Q: The target is the immunity protein Imm33 domain-containing protein from Priestia megaterium.

Target sequence: MDYYFNTLVTVSNDILERNEFNFLLKDKPNEPNDSGWVIFSGYEEDEFTSHPDNFQVVALGVVLNVDDSILAFINESPLCAYERNEFGKFDRIHDYDWETYLSE

Starting minibinder sequence: MRRRRYEAINNFLKGRKIVRNYKQEAKSDKELLEKAVELGKEEFPELAEEIESIKKEIEKVKDPELRRAATILLLSEIVYPILPR

Structure prediction before any mutation:
């Protein structure tokens, strides 16, 4: 069984334009095959993120073709967030502010 | 700079959470579509006829996976504009 093609992630379409991503976070899954990962280029304007048609669900393998270094933390439990640092490596954002997401 | 984006990203996640809650409450894809249309007509009464037209288009889709995907897209298009900012 090929885990990478049976696992779904949500991606910003800006990733396709730039062929890179610099920020991702893990939320609760929305479907049985959904990993909960939501992945951004890191350059999206706020207006871009307010439109759901600017995002799509793809197999994890599509993201790994861009950068497979996320395999190091792909199985982390939600909620978590990662951002690419100045050296090109993903670091966990320990002080990510979840407040507005968790609030009613 | 990066921290300003957290609010917009969290708002996207709120939309994702609301959609997830609708999926969990609905007992079928048909019920999910009915709930999405009900929400859309309530929040955008000026678009009620257009929303009903979209419902009928979705109901004509024979592939159940495609029908569900279209239903989720409709629900998302209704949810995201009504999120607090």
């Amino acid at each position: 069984m090929d885990y990478y093609f049976n696992t779904l992630v949500t991606v910003s379409n800006d990733i396709l334009e730039r062929n890179e991503f610099n920020f991702l976070l893990k939320d609760k899954p929305n479907e049985p095959n959904d990993s909960g990962w939501v992945i951004f280029s890191g350059y999206e304007e706020d207006e871009f993120t307010s439109h759901p048609d600017n995002f799509q669900v793809v197999a994890l393998g599509v993201v790994l073709n861009v950068d497979d270094s996320i395999l190091a933390f792909i199985n982390e439990s939600p909620l978590c967030a990662y951002e690419r640092n100045e050296f090109g490596k993903f670091d966990r954002i320990h002080d990510y502010d979840w407040e507005t997401y968790l609030s009613e | 700079m990066r921290r300003r984006r957290y609010e917009a990203i969290n708002n996207f996640l709120k939309g994702r959470k609301i959609v997830r809650n609708y999926k969990q409450e609905a007992k079928s894809d048909k019920e999910l579509l009915e709930k999405a249309v009900e929400l859309g007509k309530e929040e955008f009464p000026e678009l009620a006829e257009e929303i009903e037209s979209i419902k009928k288009e979705i109901e004509k889709v024979k592939d159940p996976e495609l029908r569900r995907a279209a239903t989720i897209l409709l629900l998302s298009e209704i949810v995201y504009p009504i999120l607090p900012r």

A: Every structure and effect described here is computed, by comparing predicted complexes, rather than measured.

Q: What does Arg5Tyr + Arg16Glu do in the binder's first helix?

A: The pair is computed to be unfavorable. Arg5 only grazes target Gly42, whereas Tyr5 lies against the target's Phe23, Gly42 and Glu44, hydrogen bonding to the last two. However, Arg16 forms salt bridges with target Asp27 and Asp34, and Glu16 holds no lasting contact. Putting a negative charge near those carboxylates probably outweighs the tyrosine's gains, though the changes are not separated.

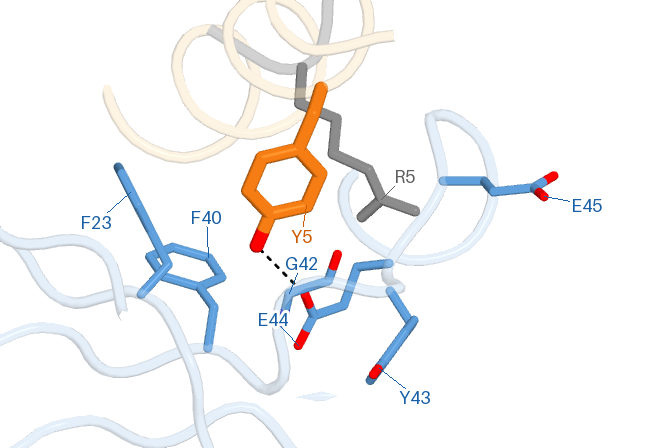
Arg5Tyr near target Phe23, Gly42 and Glu44, with the old side chain gray, the new one orange and target residues blue. Each close-up shows one of several predicted models, with close polar atoms joined by dashes; the text goes by what most predictions agree on, which may be fewer bonds.

Q: What about Phe12Met, in the same helix?

A: This is computed to be strongly unfavorable. Phe12 rests on Val38 and Phe55, in the target's strands. Methionine keeps Phe55 but trades Val38 for Phe40, and binder Asn10 loses its hydrogen bond to target Thr100. A flexible chain may fill this hydrophobic patch less well than a flat ring.

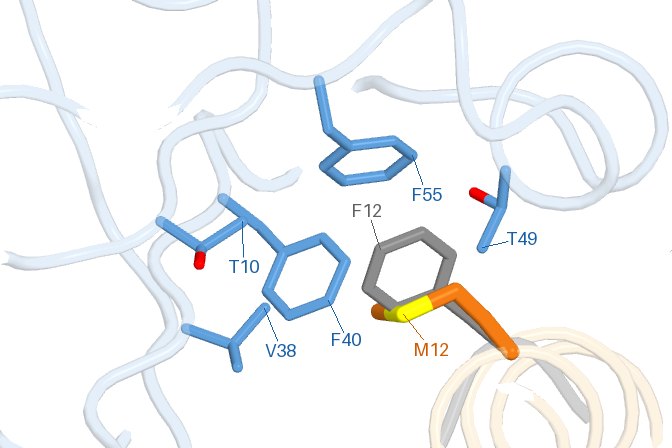
Phe12Met beside target Val38, Phe40 and Phe55.

Q: How does Tyr6Leu + Arg68Phe fare?

A: Together they are computed to be strongly unfavorable. Tyr6 lies against target Tyr96 and Asp97, while leucine reaches only Tyr96. In the binder's fourth helix, Phe68 gives up arginine's salt bridge to target Glu31 and finds no replacement. Binder Asn10 and Lys14 also lose hydrogen bonds to target Thr100. Either change could be responsible.

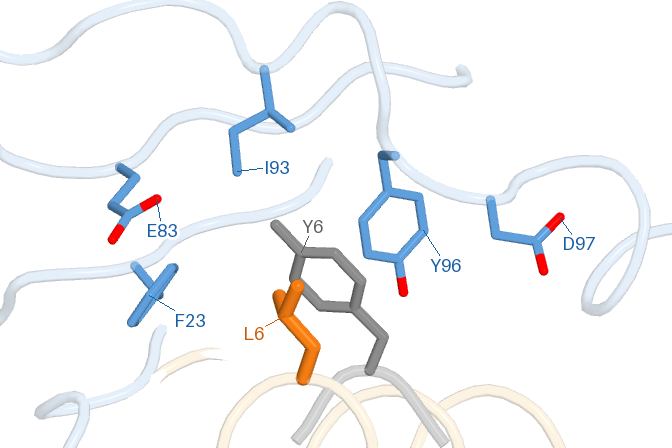
Tyr6Leu with target Phe23, Tyr96 and Asp97.

Q: And Phe12Val?

A: Valine is computed to be strongly unfavorable. The complex has no reliable predicted arrangement, so no new contacts can be described. A short, branched side chain presumably cannot span target Val38 and Phe55 as the ring does.

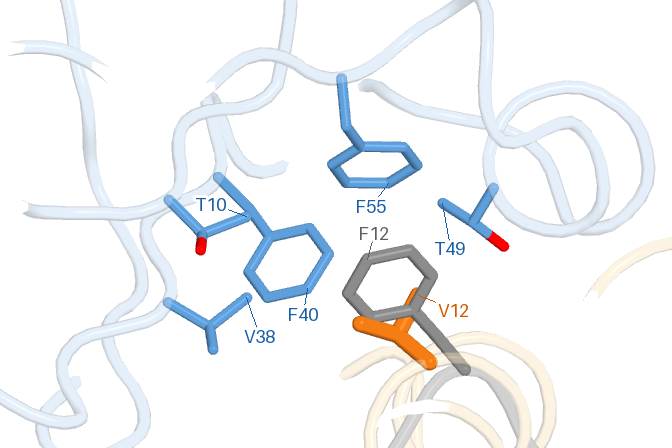
Phe12Val with target Val38, Phe40 and Phe55.

Q: What happens with Lys23Met, further along the first helix?

A: The change is computed to be favorable, and it enters the parent sequence. Lys23 forms a salt bridge with target Glu31. Methionine loses that pairing but lies along both Asn30 and Glu31 of the target. Covering more of this loop may be worth more than a salt bridge that competes with water.

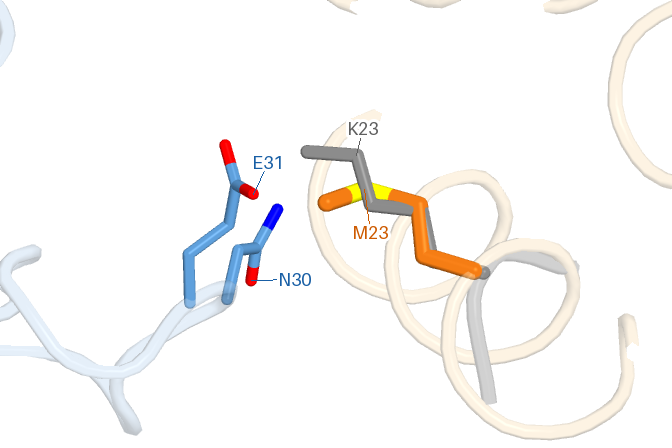
Lys23Met next to target Asn30 and Glu31.

Q: On that new parent sequence, what is the effect of Asn10Asp + Arg16Lys?

A: This variant is computed to be strongly unfavorable, and the binder shifts on the target. Asn10 hydrogen bonds to target Tyr96, Thr100 and the Asp97 backbone, but aspartate keeps only the Tyr96 bond. Lys16 still reaches target Asp27 and Val38, yet loses Asp34, Lys28 and Asn30. Both changes look conservative, but aspartate lacks the amide's hydrogen bond donor and lysine lacks arginine's broad guanidinium group, so both may contribute.

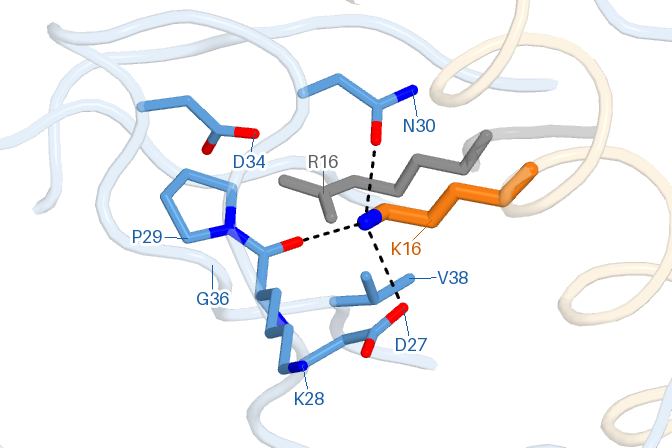
Arg16Lys among target Asp27, Lys28, Asn30, Asp34 and Val38.

Q: How does Tyr6Lys compare?

A: It is computed to be unfavorable. Lysine still touches target Tyr96 but loses Asp97, and forms no salt bridge despite the acids nearby. Binder Asn10 and Lys14 lose their hydrogen bonds to target Thr100, which suggests that the tyrosine ring helps seat this part of the helix.

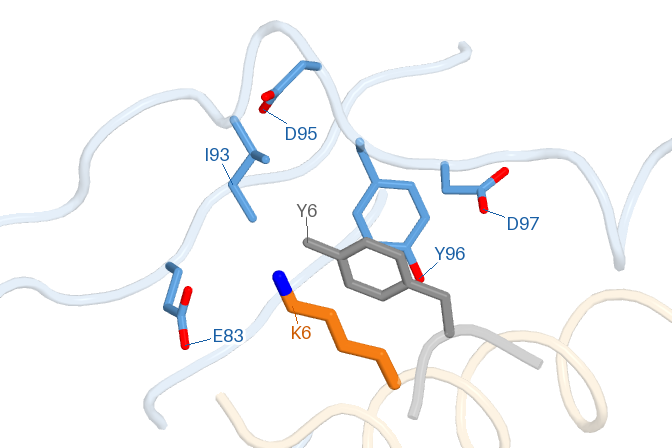
Tyr6Lys near target Glu83, Tyr96 and Asp97.

Q: What does Tyr80His do in the fourth helix?

A: The effect is computed to be neutral, so the parent sequence keeps tyrosine. Either ring sits against target Pro52, and a smaller aromatic side chain appears sufficient for that contact.

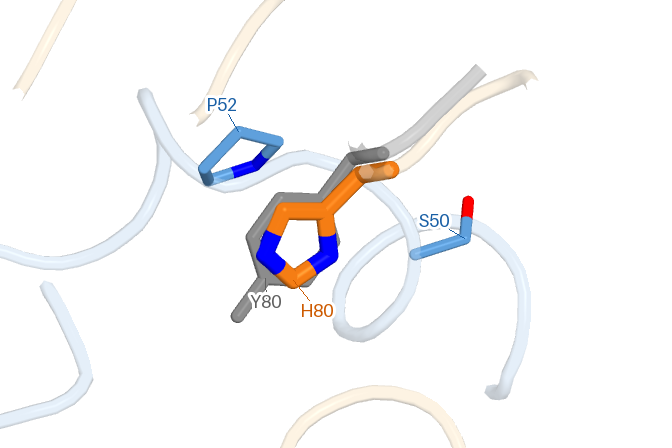
Tyr80His beside target Ser50 and Pro52.

Q: And Leu73Met, in the same helix?

A: Methionine here is computed to be favorable and is carried forward. Leu73 has no persistent contact with the target, whereas Met73 reaches Pro52 and Asp53 in a target helix. The longer, unbranched side chain probably closes a gap that leucine leaves open.

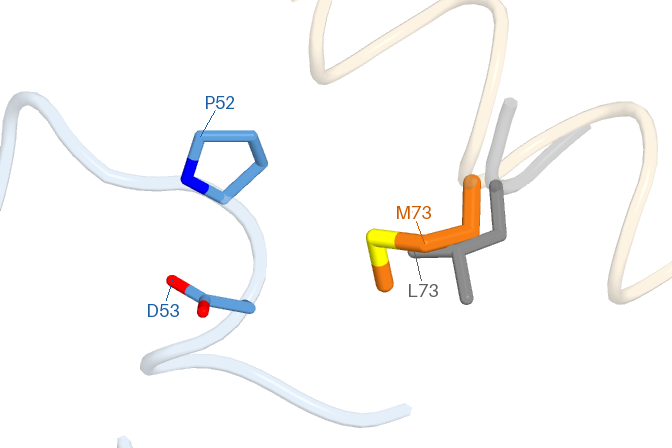
Leu73Met with target Pro52 and Asp53.

Q: What comes of Arg20Tyr + Glu77Leu?

A: The combination is computed to be strongly unfavorable. Leu77 removes a negative charge near target Asp53 and touches both that residue and Pro52, which looks helpful in itself. But Arg20 makes a salt bridge to target Asp27 and hydrogen bonds to Lys28, Asn30 and Tyr101, while tyrosine reaches only Asn30 and Glu31. Binder Leu13 and Arg16 also lose packing against target Asp27. Disruption of this network is the likelier cause, and the effect of Leu77 alone remains unknown.

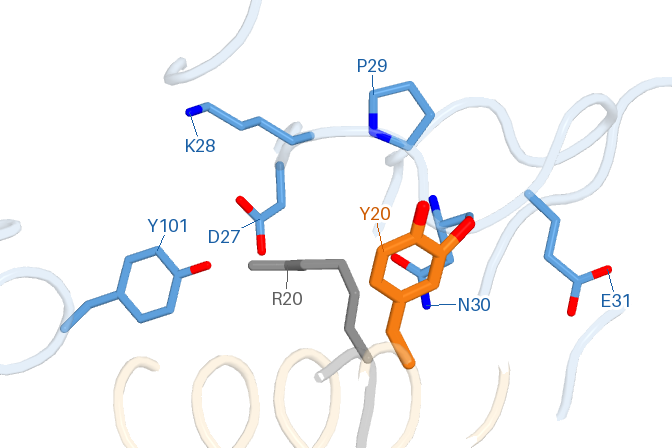
Arg20Tyr among target Asp27, Lys28, Asn30, Glu31 and Tyr101.

Q: What about Met1Arg, at the binder's N-terminus?

A: That is computed to make little difference, and it is not kept. Met1 touches target Phe23 and hydrogen bonds through its backbone to Glu83, while Arg1 makes no stable contact. Binder Arg2 gains a salt bridge to target Asp95, so the terminus may simply exchange one loose attachment for another.

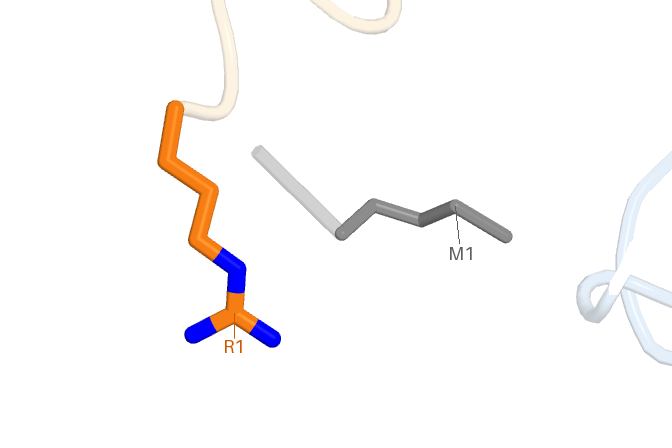
Met1Arg, with the old binder laid onto the new pose and no target residue close enough to be drawn.

Q: How does Asn11Arg + Arg68His turn out?

A: This pair is computed to be favorable, and both changes join the parent sequence. Asn11 has no regular partner on the target, and Arg11 only brushes target Ser50. His68 replaces the salt bridge to target Glu31 with a hydrogen bond, while binder Lys14 gains a hydrogen bond to the backbone of target Ser103. These modest differences do not clearly explain the gain, and neither change can be credited alone.

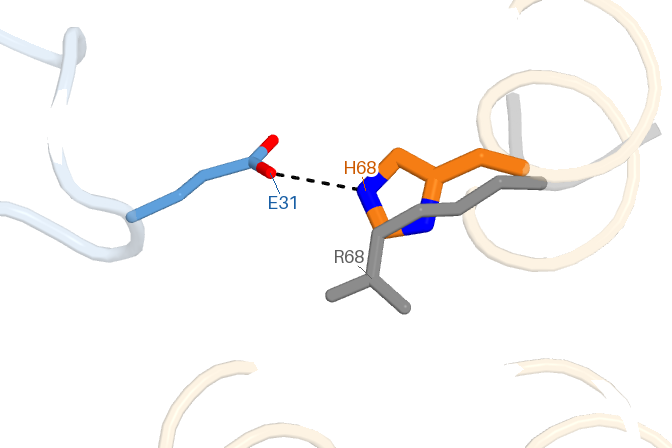
Arg68His beside target Glu31.

Q: What is the effect of Met73Phe?

A: It is computed to be about neutral, so methionine stays. Phenylalanine keeps the contact with target Asp53 but loses Pro52, and binder Arg11 gains a hydrogen bond to target Ser50. The position seems to accept either side chain, with no advantage from the extra bulk.

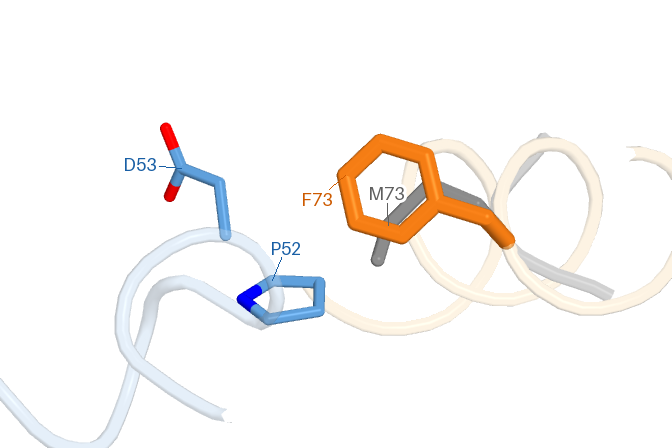
Met73Phe next to target Pro52 and Asp53.

Q: What does Tyr6Leu do by itself in the current parent sequence?

A: On its own, it is computed to be unfavorable. Tyr6 rests against target Tyr96, but leucine contacts target Phe23 instead. Binder Arg5 loses its salt bridge to target Glu83, and Asn10 its hydrogen bond to target Thr100. That hydrogen bond disappears with both leucine and lysine at position 6, supporting the idea that tyrosine positions its neighbors.

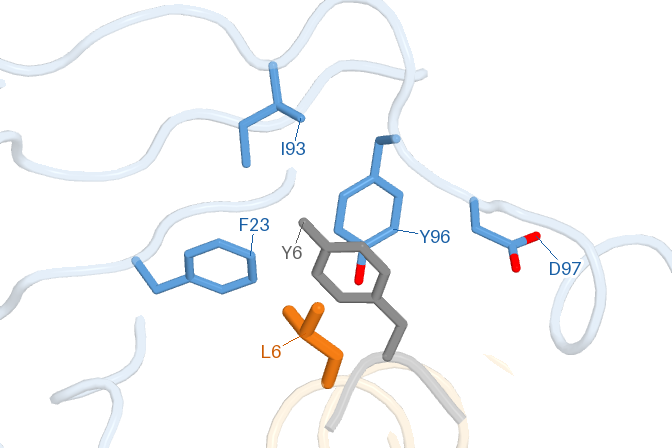
Tyr6Leu with target Phe23, Tyr96 and Asp97.

Q: And Ala8Ser + Phe12Met?

A: These are computed to be unfavorable together. Ser8 keeps alanine's contact with target Asp46 and adds hydrogen bonds to Asp46 and Thr49. Met12 here touches target Val38 and Phe55, as phenylalanine does, but binder Asn10 again loses its bond to target Thr100. Given the result for Phe12Met alone, methionine is the likely liability; touching the same residues need not mean fitting them equally well.

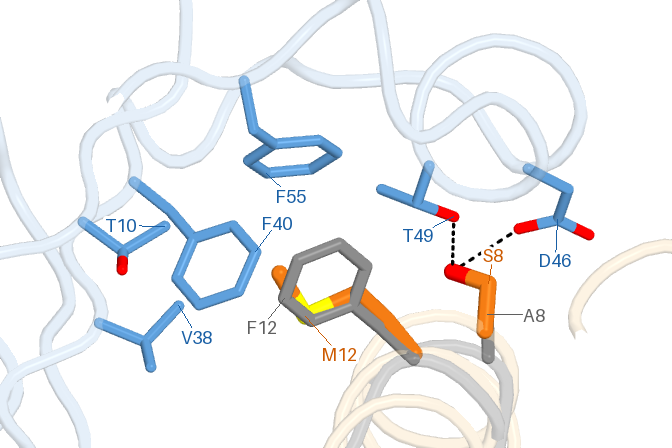
Ala8Ser + Phe12Met near target Val38, Asp46, Thr49 and Phe55.

Q: How about Ala8Arg + Lys17Arg?

A: The variant is computed to be essentially neutral, and the parent sequence stands. Arg8 adds a salt bridge to target Asp46, and Arg17 reproduces lysine's contact with target Tyr101, including the hydrogen bond to its backbone. Meanwhile, binder Lys14 loses target Ser103 and Arg16 loses target Val38, which may offset the new charge pair.

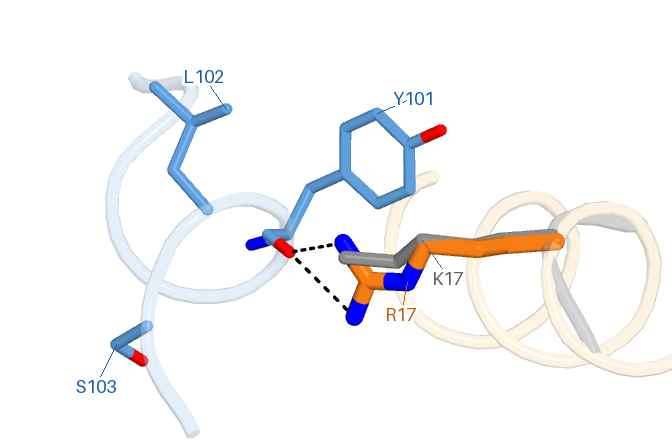
Lys17Arg beside target Tyr101, Leu102 and Ser103.

Q: What happens with Arg16Tyr?

A: Tyrosine at this position is computed to be strongly unfavorable, and the binder moves on the target. Only the contact with target Val38 survives; the salt bridges to Asp27 and Asp34 and the hydrogen bonds to Lys28 and Asn30 vanish. Alongside the glutamate and lysine variants, this suggests that the site needs both arginine's charge and its ability to bond in several directions.

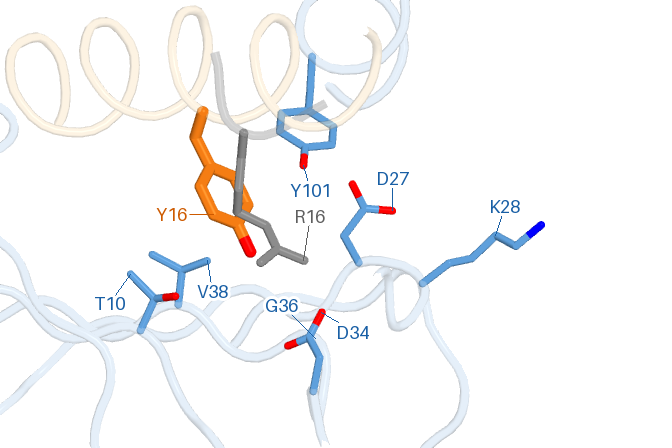
Arg16Tyr among target Asp27, Lys28, Asp34 and Val38.

Q: What does Phe12Asp + Tyr80Met do?

A: The outcome is computed to be strongly unfavorable, with the binder in a different pose. Position 12 loses target Val38 and Phe55, position 80 loses target Pro52, and neither new residue settles against the target. A carboxylate is poorly suited to a hydrophobic patch, so Asp12 is the main suspect, although Met80 may contribute.

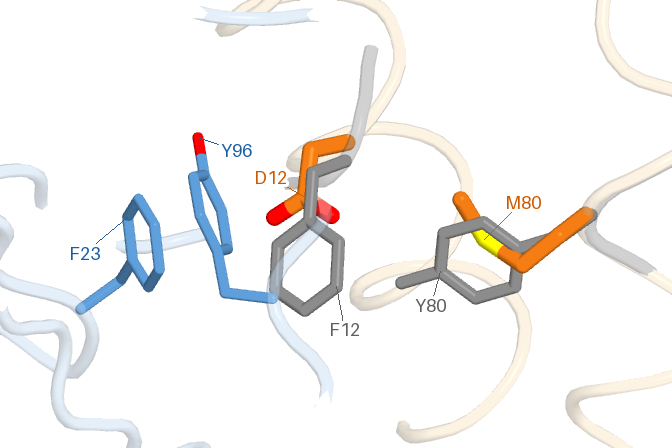
Phe12Asp + Tyr80Met, with the old binder laid onto the new pose and target Phe23 and Tyr96 drawn.

Q: And Leu13Pro?

A: Proline is computed to be strongly unfavorable, and the predicted binding arrangement changes. Leu13 nestles against target Leu25, Asp27 and Tyr101, whereas Pro13 touches only target Lys28. Proline lacks the backbone NH needed within a helix, so it probably distorts the main contact helix as well as removing leucine's packing.

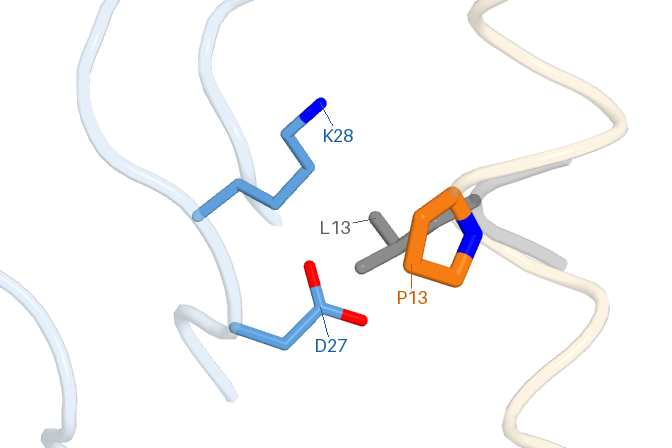
Leu13Pro near target Asp27 and Lys28.

Q: Which design is best overall?

A: It is the one carrying Asn11Arg + Lys23Met + Arg68His + Leu73Met. It is computed to be far more favorable than the starting design, and its interface is predicted with confidence.

Final sequence: MRRRRYEAINRFLKGRKIVRNYMQEAKSDKELLEKAVELGKEEFPELAEEIESIKKEIEKVKDPELRHAATIMLLSEIVYPILPR

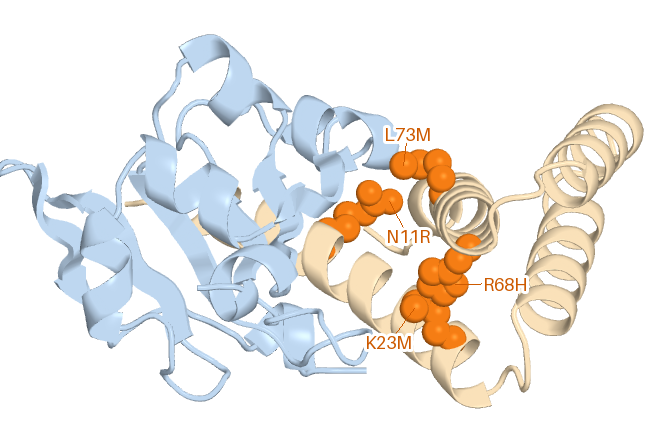
The final complex, with the target pale blue, the binder pale orange and side chains that differ from the start shown as orange spheres.

Q: What does this target want from a binder?

A: The predictions favor an unbroken first helix that combines hydrophobic packing with precise polar contacts. Binder Phe12 supplies an aromatic ring for target Val38 and Phe55, Leu13 sits against target Leu25 and Tyr101, and Ile9, never varied, covers target Phe23, Leu25 and Phe40. Binder Tyr6 is preferred beside target Tyr96, and Arg16 for the acidic loop bearing target Asp27 and Asp34. Binder Arg20 and the Asn10 amide also appear worth keeping, though each is changed only as part of a pair.

The predicted gains come at the edges: methionine at binder position 23 against target Asn30 and Glu31, methionine at 73 against target Pro52 and Asp53, and Arg11 together with His68. Binder position 1 tolerates arginine, 73 phenylalanine and 80 histidine, with no clear benefit.

The predictions argue against leucine or lysine at binder position 6, smaller, flexible or charged replacements for Phe12, proline at 13, and giving up Arg16. They also suggest that an added salt bridge or hydrogen bond counts for little if the central contacts loosen.